# Editing a minibinder against a PAS domain-containing protein, one candidate at a time

The target is a PAS domain-containing protein from Rhodospirillales, possibly shown as just one domain of it: MSGFDADAFAAQIRHPVLRRMFAYWRDKAGARNMPTRADLDPIDFPYALGYVMLVEVERAPLRFRFRLYGSALVKYFADGDYTGKYADQLLPPDYAPFVVAAYTTAVEGGVPRHAQREMVIDRQILNYDVLTLPLAHVRNPDEIAMLLVVMIPAPSMPVL

The starting minibinder, which serves as the first reference: LDFFKNGKLDYEKLEKFLYRWFENPEFPKKVLKYLKRKAKEAGVEYVNVEQFVKWYNEFKELWKKQ

Structure prediction before any mutation:
């Protein structure tokens, strides 16, 4: 837990966009466990902008609200903009509990997560890579206030 | 970048993204004003990617000094 191995984690990220995003997040954290949202600027990661979600962590009860839902994700996954909506409201209904569980795990673990997923949505098989990066509360560095989630269809890029 | 169409900055897309990213709306308001002013001073109708990056980063430095 407190022994998070950032180098080992980075080495397991296969998608180059996600590897760059993790390196950026790590750089902005500096000596801290994680950066705040304020430490990050969208102009620094233009290669990922359409694939980013900014998720607010609400507590008592624990809920996850999409503050920003990337334009590429709108087109690819949901054909709808979930900005302002909650993860437990995602469609199809079977998908929502999966996402809520993933975000809950990230918040409770307090460390970056990376996963390669295969999902059936609307009779389509979707393969995607997802990187979940915690962002600290501005006044309480041990509290996760937000999640920066980068989600890319796999394979998203040909080998060029 | 996500806020460009045919190499031209789309202020509506940029504004929408920035207001969703930043909690305090003052930075988005002022950087948008700065970009429009710099474009007018430069005599250009549309801001390209290189100008956007230059002027956005210039404004960030000014904002930090407040």
């Amino acid at each position: 837990m407190s022994g998070f191995d950032a180098d080992a984690f980075a080495a397991q990220i296969r998608h180059p966009v996600l590897r760059r995003m993790f390196a950026y997040w790590r750089d902005k954290a500096g000596a801290r466990n994680m950066p705040t949202r304020a430490d990050l600027d969208p102009i620094d990661f233009p290669y990922a902008l359409g694939y980013v979600m900014l998720v607010e962590v609400e507590r008592a009860p624990l809920r996850f609200r999409f503050r920003l839902y990337g334009s590429a994700l709108v087109k690819y996954f949901a054909d709808g903009d979930y900005t302002g909506k909650y993860a437990d409201q995602l469609l199809p209904p079977d998908y929502a509990p999966f996402v809520v569980a993933a975000y809950t795990t990230a918040v409770e673990g307090g460390v970056p997560r990376h996963a390669q997923r295969e999902m059936v949505i609307d009779r389509q098989i979707l393969n995607y890579d997802v990187l979940t990066l915690p962002l600290a509360h501005v006044r309480n560095p041990d509290e996760i206030a937000m999640l920066l989630v980068v989600m890319i269809p796999a394979p998203s890029m040909p080998v060029l | 970048l996500d806020f460009f169409k045919n190499g031209k900055l789309d202020y509506e897309k940029l504004e929408k993204f920035l207001y969703r990213w930043f909690e305090n709306p003052e930075f988005p308001k002022k950087v948008l004003k700065y970009l429009k002013r710099k474009a007018k001073e430069a005599g250009v109708e549309y801001v390209n990617v290189e100008q956007f990056v230059k002027w956005y980063n210039e404004f960030k430095e000014l904002w930090k000094k407040q």

Nobody has made or tested any of these binders; the structures are computed, and every effect on binding described here is a prediction.

1. The first candidate carries one edit, N6D, in the loop near the start of the binder. It is predicted to bind about as well as the reference, which stays unchanged. N6 has no steady contact with the target, and neither does D6. The edit swaps a neutral polar side chain for a negatively charged one, but with no target residue close by, the new charge probably has little to act on.

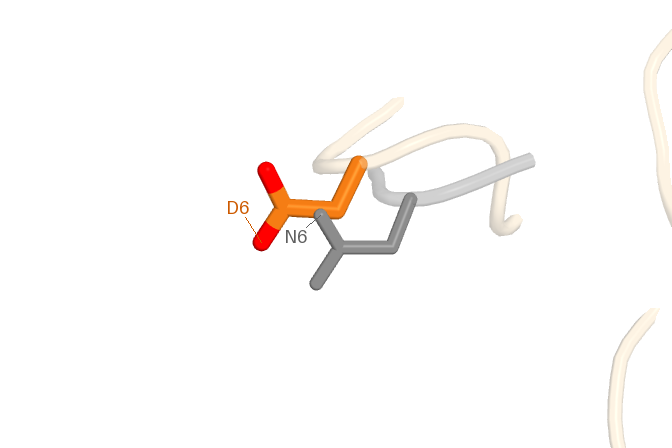
Close-up of N6D, with the old side chain in gray and the new one in orange; target residues would be blue, but none is close enough to be drawn. The close-ups each come from a single predicted structure, whose polar contacts are dashed; a bond that most other predictions lack is treated as absent in the text.

2. The next candidate combines F17I and W21D, both on helix 1. It underperforms the reference in silico by a wide margin, so neither edit is kept. In the reference, F17 lies against the target's P42, L49 and L68. W21 is surrounded by the target's R37, L40, P42, F45, L54, L68 and L148, and its side chain also hydrogen-bonds to the backbone of L40. The model finds no reliable placement for I17 or D21, so their contacts can't be read. A likely problem is D21, a small charged side chain replacing a large aromatic one in a mostly greasy pocket, but this pair can't separate the two edits.

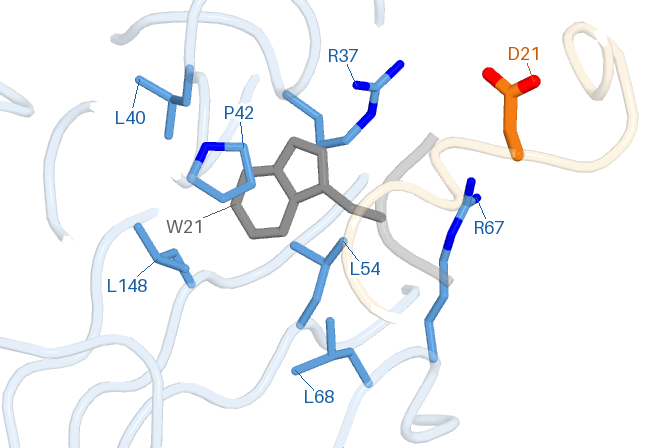
Close-up of W21D, with the variant laid onto the earlier design's pose and the target's R37, L40, P42, L54, R67, L68 and L148 drawn.

3. F3W is a single edit in the loop before helix 1. It is predicted to improve binding, and the reference now carries W3. The old F3 rests against the target's L49; W3 keeps that contact and also reaches the target's P42. Both residues are aromatic, so the gain plausibly comes from tryptophan's larger surface, which can cover more of this nonpolar patch.

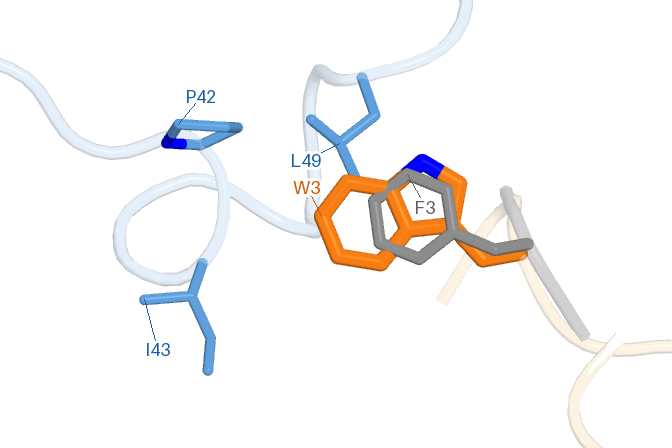
Close-up of F3W, with the target's P42, I43 and L49 drawn.

4. This candidate changes two helix 1 residues, F17H and R20N. It is predicted to impair binding, and the reference stands. H17 still touches the target's P42 and L68 but loses L49. N20 keeps its backbone hydrogen bond to the target's R67 and its contact with L68, but gives up R20's salt bridge with D81 and its contacts with T83. The binder's K16 picks up a salt bridge with D81, which evidently doesn't rescue the prediction. Losing the positive charge at position 20 may be part of the cost, though the smaller, more polar H17 could be too.

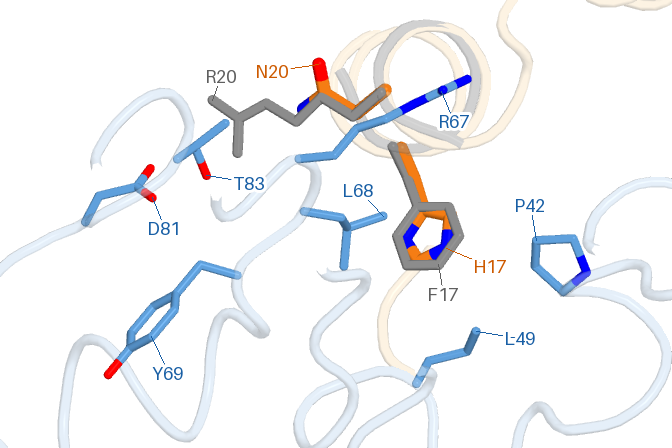
Close-up of F17H and R20N, with the target's P42, L49, R67, L68, Y69, D81 and T83 drawn.

5. Y19F removes a hydroxyl group from helix 1. The predicted binding is essentially unchanged, and the edit isn't carried forward. Neither Y19 nor F19 makes a steady contact with the target; the only shift is that the binder's D2 now also touches the target's G50. The hydroxyl probably does little for binding because it has no partner on the target.

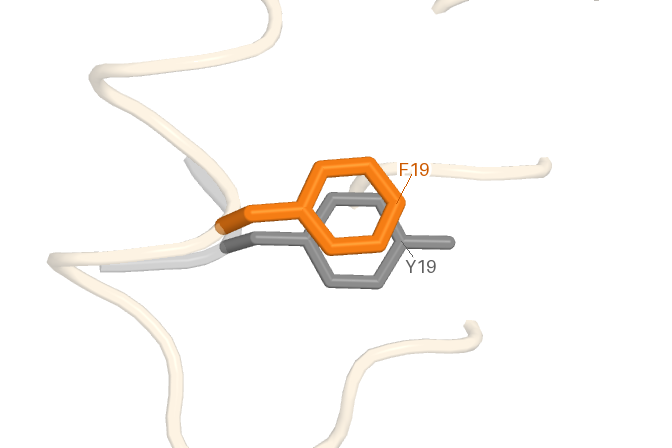
Close-up of Y19F; no target residue is close enough to be drawn.

6. Here W21F on helix 1 is paired with N57K on helix 3. The candidate performs about level with the reference in silico, and the reference is kept. F21 still sits against the target's R37, L40, P42, F45 and L68, but loses L54, L148 and the side-chain hydrogen bond to the backbone of L40. N57 only grazes the target's I43, and K57 has no steady contact. Elsewhere, the binder's E23 loses its salt bridge with the target's R67. Phenylalanine may be tolerated because it is still a large, nonpolar aromatic, though an offsetting effect from N57K can't be excluded.

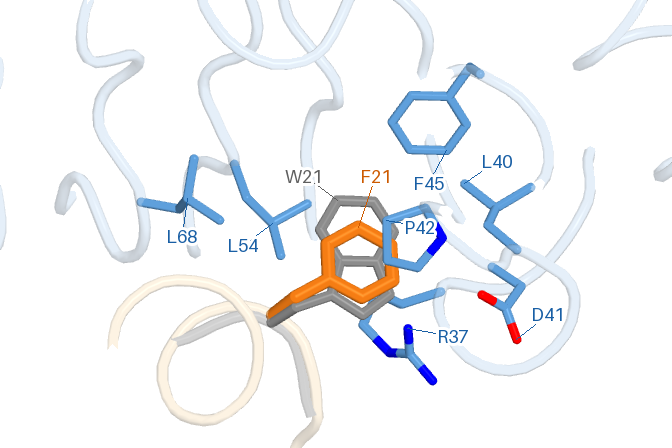
Close-up of W21F, with the target's R37, L40, D41, P42, F45, L54 and L68 drawn.

7. Three edits arrive together: D2K in the first loop, L18N on helix 1 and E23D in the loop after it. The candidate underperforms in silico, and the reference remains. K2 still touches the target's L49 but loses D2's hydrogen bond to S71. L18 has only a marginal contact with the target's P42, and N18 has none. D23 keeps the negative charge and forms salt bridges with the target's R37 and R67. That makes the charge reversal at position 2 a reasonable suspect, but nothing here isolates it.

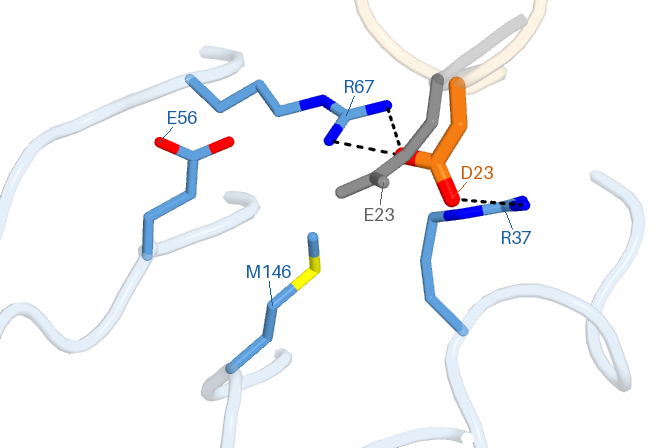
Close-up of E23D, with the target's R37, E56, R67 and M146 drawn.

8. This candidate makes neighboring edits in the loop after helix 1, F22K and E23W. It is predicted to impair binding, so both are dropped. F22 covers the target's P42 and hydrogen-bonds through its backbone to R67; K22 is only marginally near R37 and R67. E23 has a salt bridge with the target's R67, while W23 finds no steady contact. The binder's W3 and V53 gain contact with the target's I43, without making up the difference. One plausible reason is charge: the pair puts a positive side chain near two target arginines and removes a negative one.

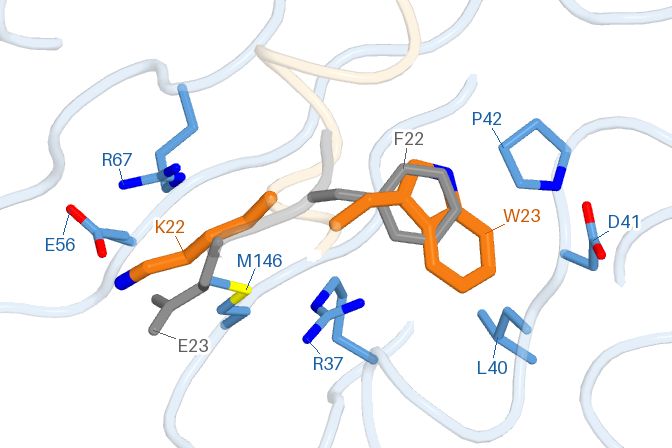
Close-up of F22K and E23W, with the old binder laid onto the new pose and the target's R37, L40, D41, P42, E56, R67 and M146 drawn.

9. L1M, at the very start of the binder, is combined with N6D. The pair outperforms the reference by a wide margin in silico, so M1 and D6 both join W3 in the new reference. L1 touches the target's P46; M1 touches P46 and L49. D6 still has no steady contact, and W21 loses its backbone hydrogen bond to the target's R67. Since N6D alone changed little in the starting design, L1M looks like the main contributor, perhaps through methionine's longer nonpolar side chain. That earlier test predates W3, however, and the extra contact seems modest for so large a gain.

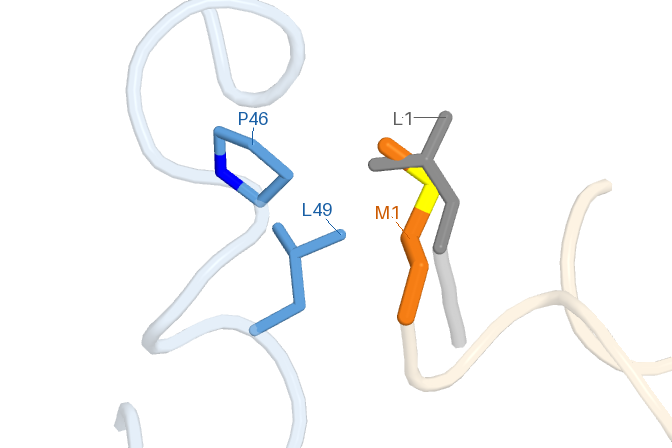
Close-up of L1M, with the target's P46 and L49 drawn.

10. Y34F is a single edit on helix 2. It makes no real difference to the predicted binding, and the reference keeps Y34. Neither version has a steady contact with the target. As with Y19, the lost hydroxyl has no target partner to miss it, which fits the flat result.

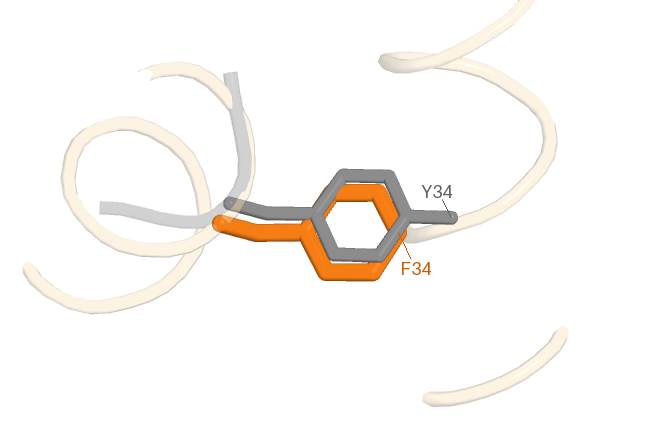
Close-up of Y34F; no target residue is close enough to be drawn.

11. Y34F returns, now with Y11W on helix 1. This candidate underperforms the reference in silico, and neither edit is kept. None of the residues involved, old or new, makes a steady contact with the target. Because Y34F alone was neutral against this same reference, suspicion falls on Y11W. The contacts don't explain the loss; the bulkier tryptophan may disturb the binder's own packing, but that is only a guess.

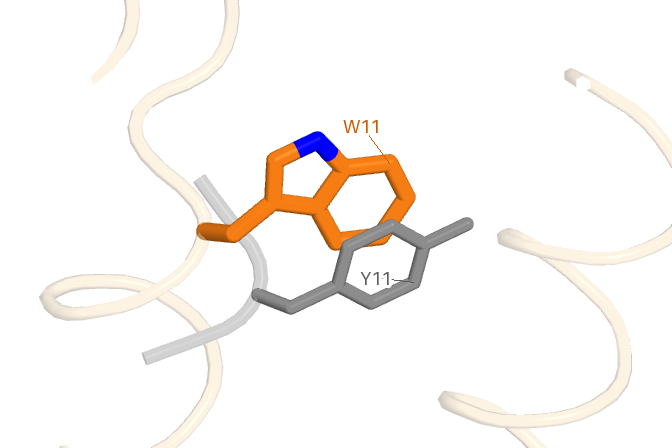
Close-up of Y11W; no target residue is close enough to be drawn.

12. R20W is tested alone on helix 1. It is predicted to impair binding severely, and R20 stays. W20 keeps the backbone hydrogen bond to the target's R67 and still lies against L68 and T83, even adding contact with R67. What disappears is R20's salt bridge with D81 and its side-chain hydrogen bond to T83. The likely lesson is that tryptophan's bulk can't replace arginine's positive charge beside an acidic target residue.

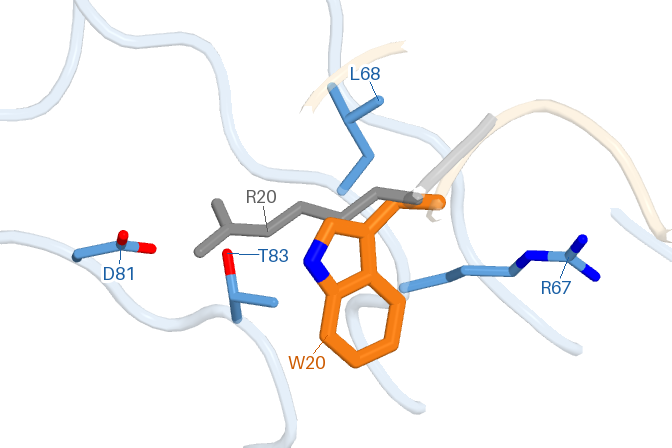
Close-up of R20W, with the target's R67, L68, D81 and T83 drawn.

13. Y19F and Y34F, on helices 1 and 2, are now combined. Predicted binding holds steady, and the reference is unchanged. Y19 and F19 both have only a marginal contact with the target's R67, while position 34 has none in either form. Two hydroxyls without target partners appear to be as dispensable together as they were separately.

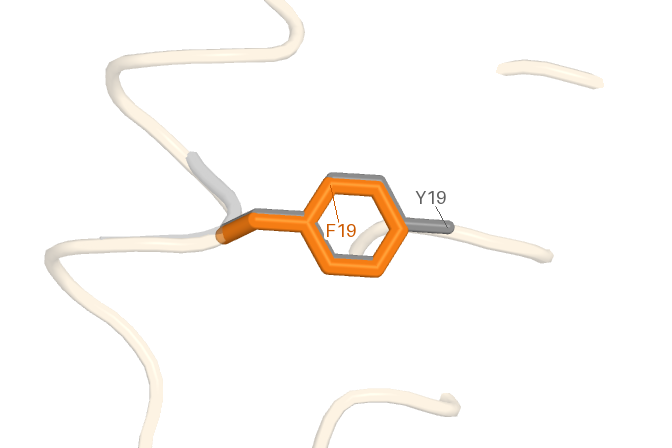
Close-up of Y19F; no target residue is close enough to be drawn.

14. F17I is now tried by itself on helix 1. It underperforms in silico by a wide margin, so F17 is retained. F17 rests against the target's P42, L49, V52 and L68; I17 keeps only P42 and L49. Nearby, the binder's W3 trades P42 for I43, and W21 loses contact with L68. Isoleucine is nonpolar but smaller and not aromatic, so it probably fills this patch less well.

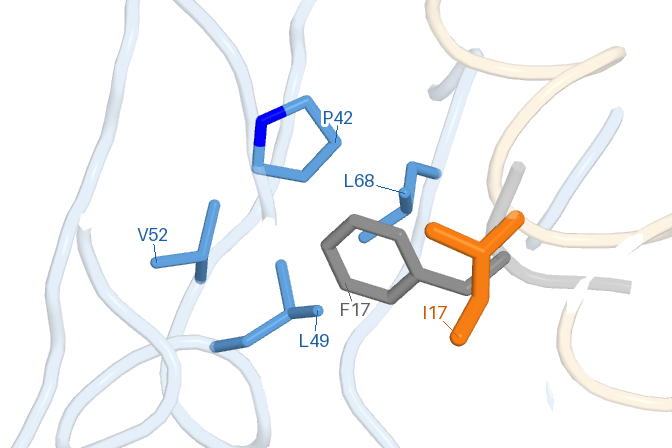
Close-up of F17I, with the target's P42, L49, V52 and L68 drawn.

15. This candidate groups P28V and V31L on helix 2 with F52L on helix 3. It outperforms the reference in silico, and all three edits carry forward. Positions 28 and 31 have no steady contact with the target before or after. L52 touches the target's I43, just as F52 did, and W21 regains its backbone hydrogen bond to R67. The contacts say little about why the group helps. Valine generally suits a helix better than proline, so a steadier binder is one possibility, but no single edit can be credited.

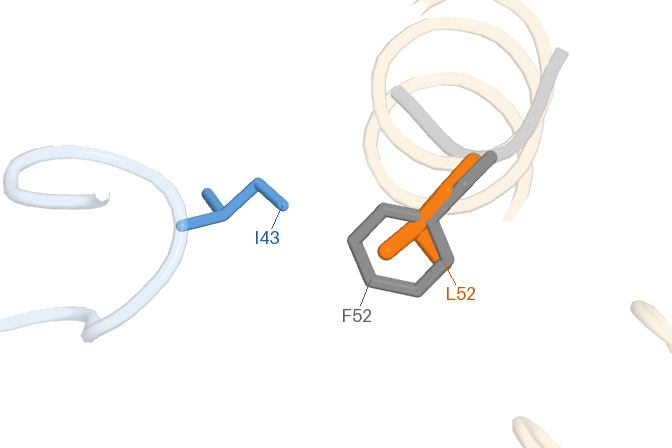
Close-up of F52L, with the target's I43 drawn.

16. D2G in the first loop joins F22Y and E23Y in the loop after helix 1. The candidate is predicted to bind far less well, and the reference stands. G2 has only marginal contact with the target's L49, G50 and S71, without D2's hydrogen bond to S71. Y22 keeps P42 and adds a hydrogen bond to D41, while Y23 swaps a salt bridge with R67 for contact with R67 and M146. The binder's M1 also comes away from P46 and L49, and W21 loses its hydrogen bond to the backbone of L40. Glycine has no side chain to anchor the first loop, which may contribute, but the three edits remain entangled.

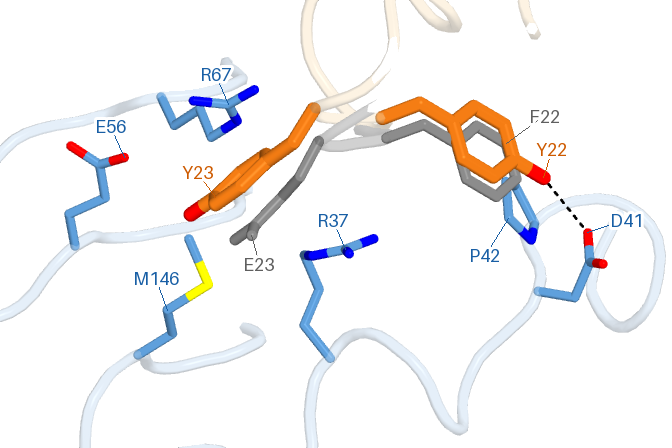
Close-up of F22Y and E23Y, with the target's R37, D41, P42, E56, R67 and M146 drawn.

17. Next come M1D in the first loop, F17Y on helix 1 and Y56F on helix 3. Together they are predicted to impair binding, and none is adopted. D1 loses M1's contacts with the target's P46 and L49. Y17 keeps F17's neighbors P42, L49 and L68 and adds a hydrogen bond to the backbone of L49. F56 still touches I43 but loses Y56's hydrogen bond to D41. Several small contacts appear elsewhere without offsetting the loss. A charged D1 is poorly suited to a nonpolar patch, so it is a plausible contributor, not a proven one.

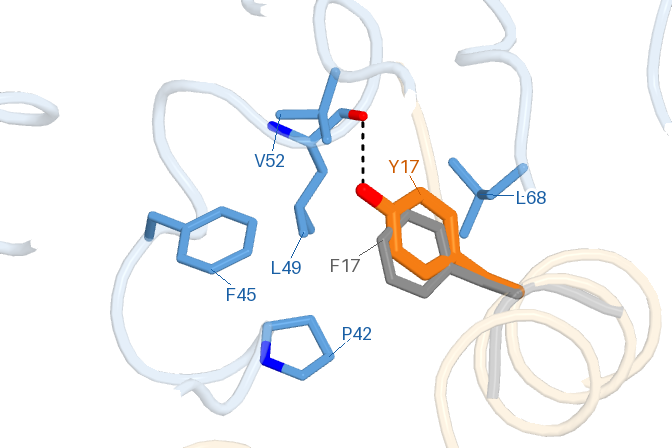
Close-up of F17Y, with the target's P42, F45, L49, V52 and L68 drawn.

18. F17Y appears again, this time with V53P and Y56E on helix 3. The candidate underperforms by a wide margin in silico, leaving the reference as it was. Y17 again keeps its neighbors and gains the hydrogen bond to the backbone of L49. P53 has only marginal contact with the target's I43, where V53 sat firmly. E56 still touches I43 but places a negative charge near the target's D41, and the binder's R20 and K60 lose their contacts with D81 and D41, respectively. Repulsion at D41 probably hurts, though proline's tendency to disrupt helices is a rival explanation.

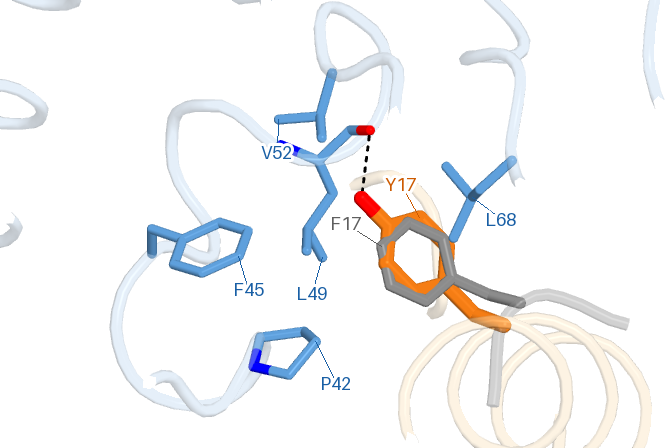
Close-up of F17Y, with the target's P42, F45, L49, V52 and L68 drawn.

19. W21I is a single edit in the middle of helix 1. It is predicted to impair binding severely, so W21 remains. W21 occupies the pocket formed by the target's R37, L40, P42, F45, L54, L68 and L148, and hydrogen-bonds to the backbone of L40. The model gives no dependable placement for I21, so its contacts can't be compared. Isoleucine is nonpolar, but it is probably too small to fill the space, and it can't make the side-chain hydrogen bond.

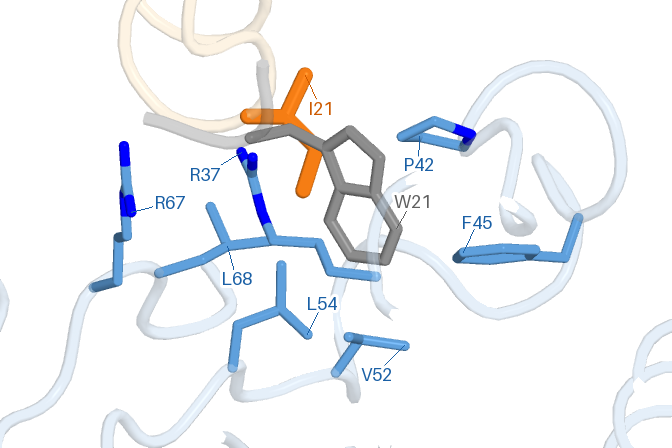
Close-up of W21I, with the target's R37, P42, F45, V52, L54, R67 and L68 drawn.

The best design overall is therefore the reference from candidate 15, carrying L1M, F3W, N6D, P28V, V31L and F52L. It is predicted to bind far better than the starting design: MDWFKDGKLDYEKLEKFLYRWFENPEFVKKLLKYLKRKAKEAGVEYVNVEQLVKWYNEFKELWKKQ

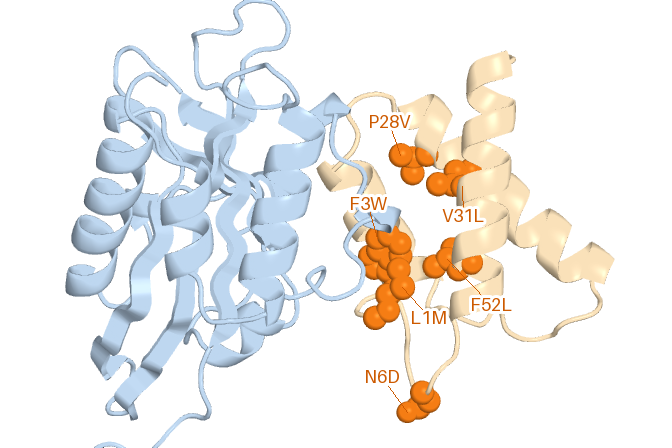
The whole final complex, with the target in pale blue, the binder in pale orange and the side chains that differ from the start shown as orange spheres.

What does this target want from a binder? The predictions favor a large aromatic side chain at binder position 21, in the pocket lined by the target's L40, P42, F45, L54, L68 and L148. Tryptophan is the safe choice. Phenylalanine held level alongside N57K, while isoleucine alone failed badly, as did aspartate paired with F17I. Position 17 favors phenylalanine: isoleucine alone is strongly disfavored, and histidine and tyrosine appeared only in losing groups, so their own effects are unsettled.

Position 20 wants arginine, facing the target's D81 and T83. Tryptophan fails there alone, and asparagine was in a losing pair. In the first loop, tryptophan at position 3 is favored over phenylalanine, and methionine at position 1 looks favorable against P46 and L49, with the caveat that it arrived with N6D.

The remaining advice is more tentative. Keep D2 near S71, an acidic residue at 23 near R67, and Y56 near D41; replacements at all three did poorly, but always in company, and one candidate held level without the salt bridge from E23. V53 and L52 offer nonpolar contact with I43, and K60 pairs with D41 but was never varied. Avoid adding negative charge near D41 or shrinking the side chains at 17 and 21. Finally, don't assume that residues away from the target are all free to change: Y19F and Y34F were neutral, but Y11W probably was not.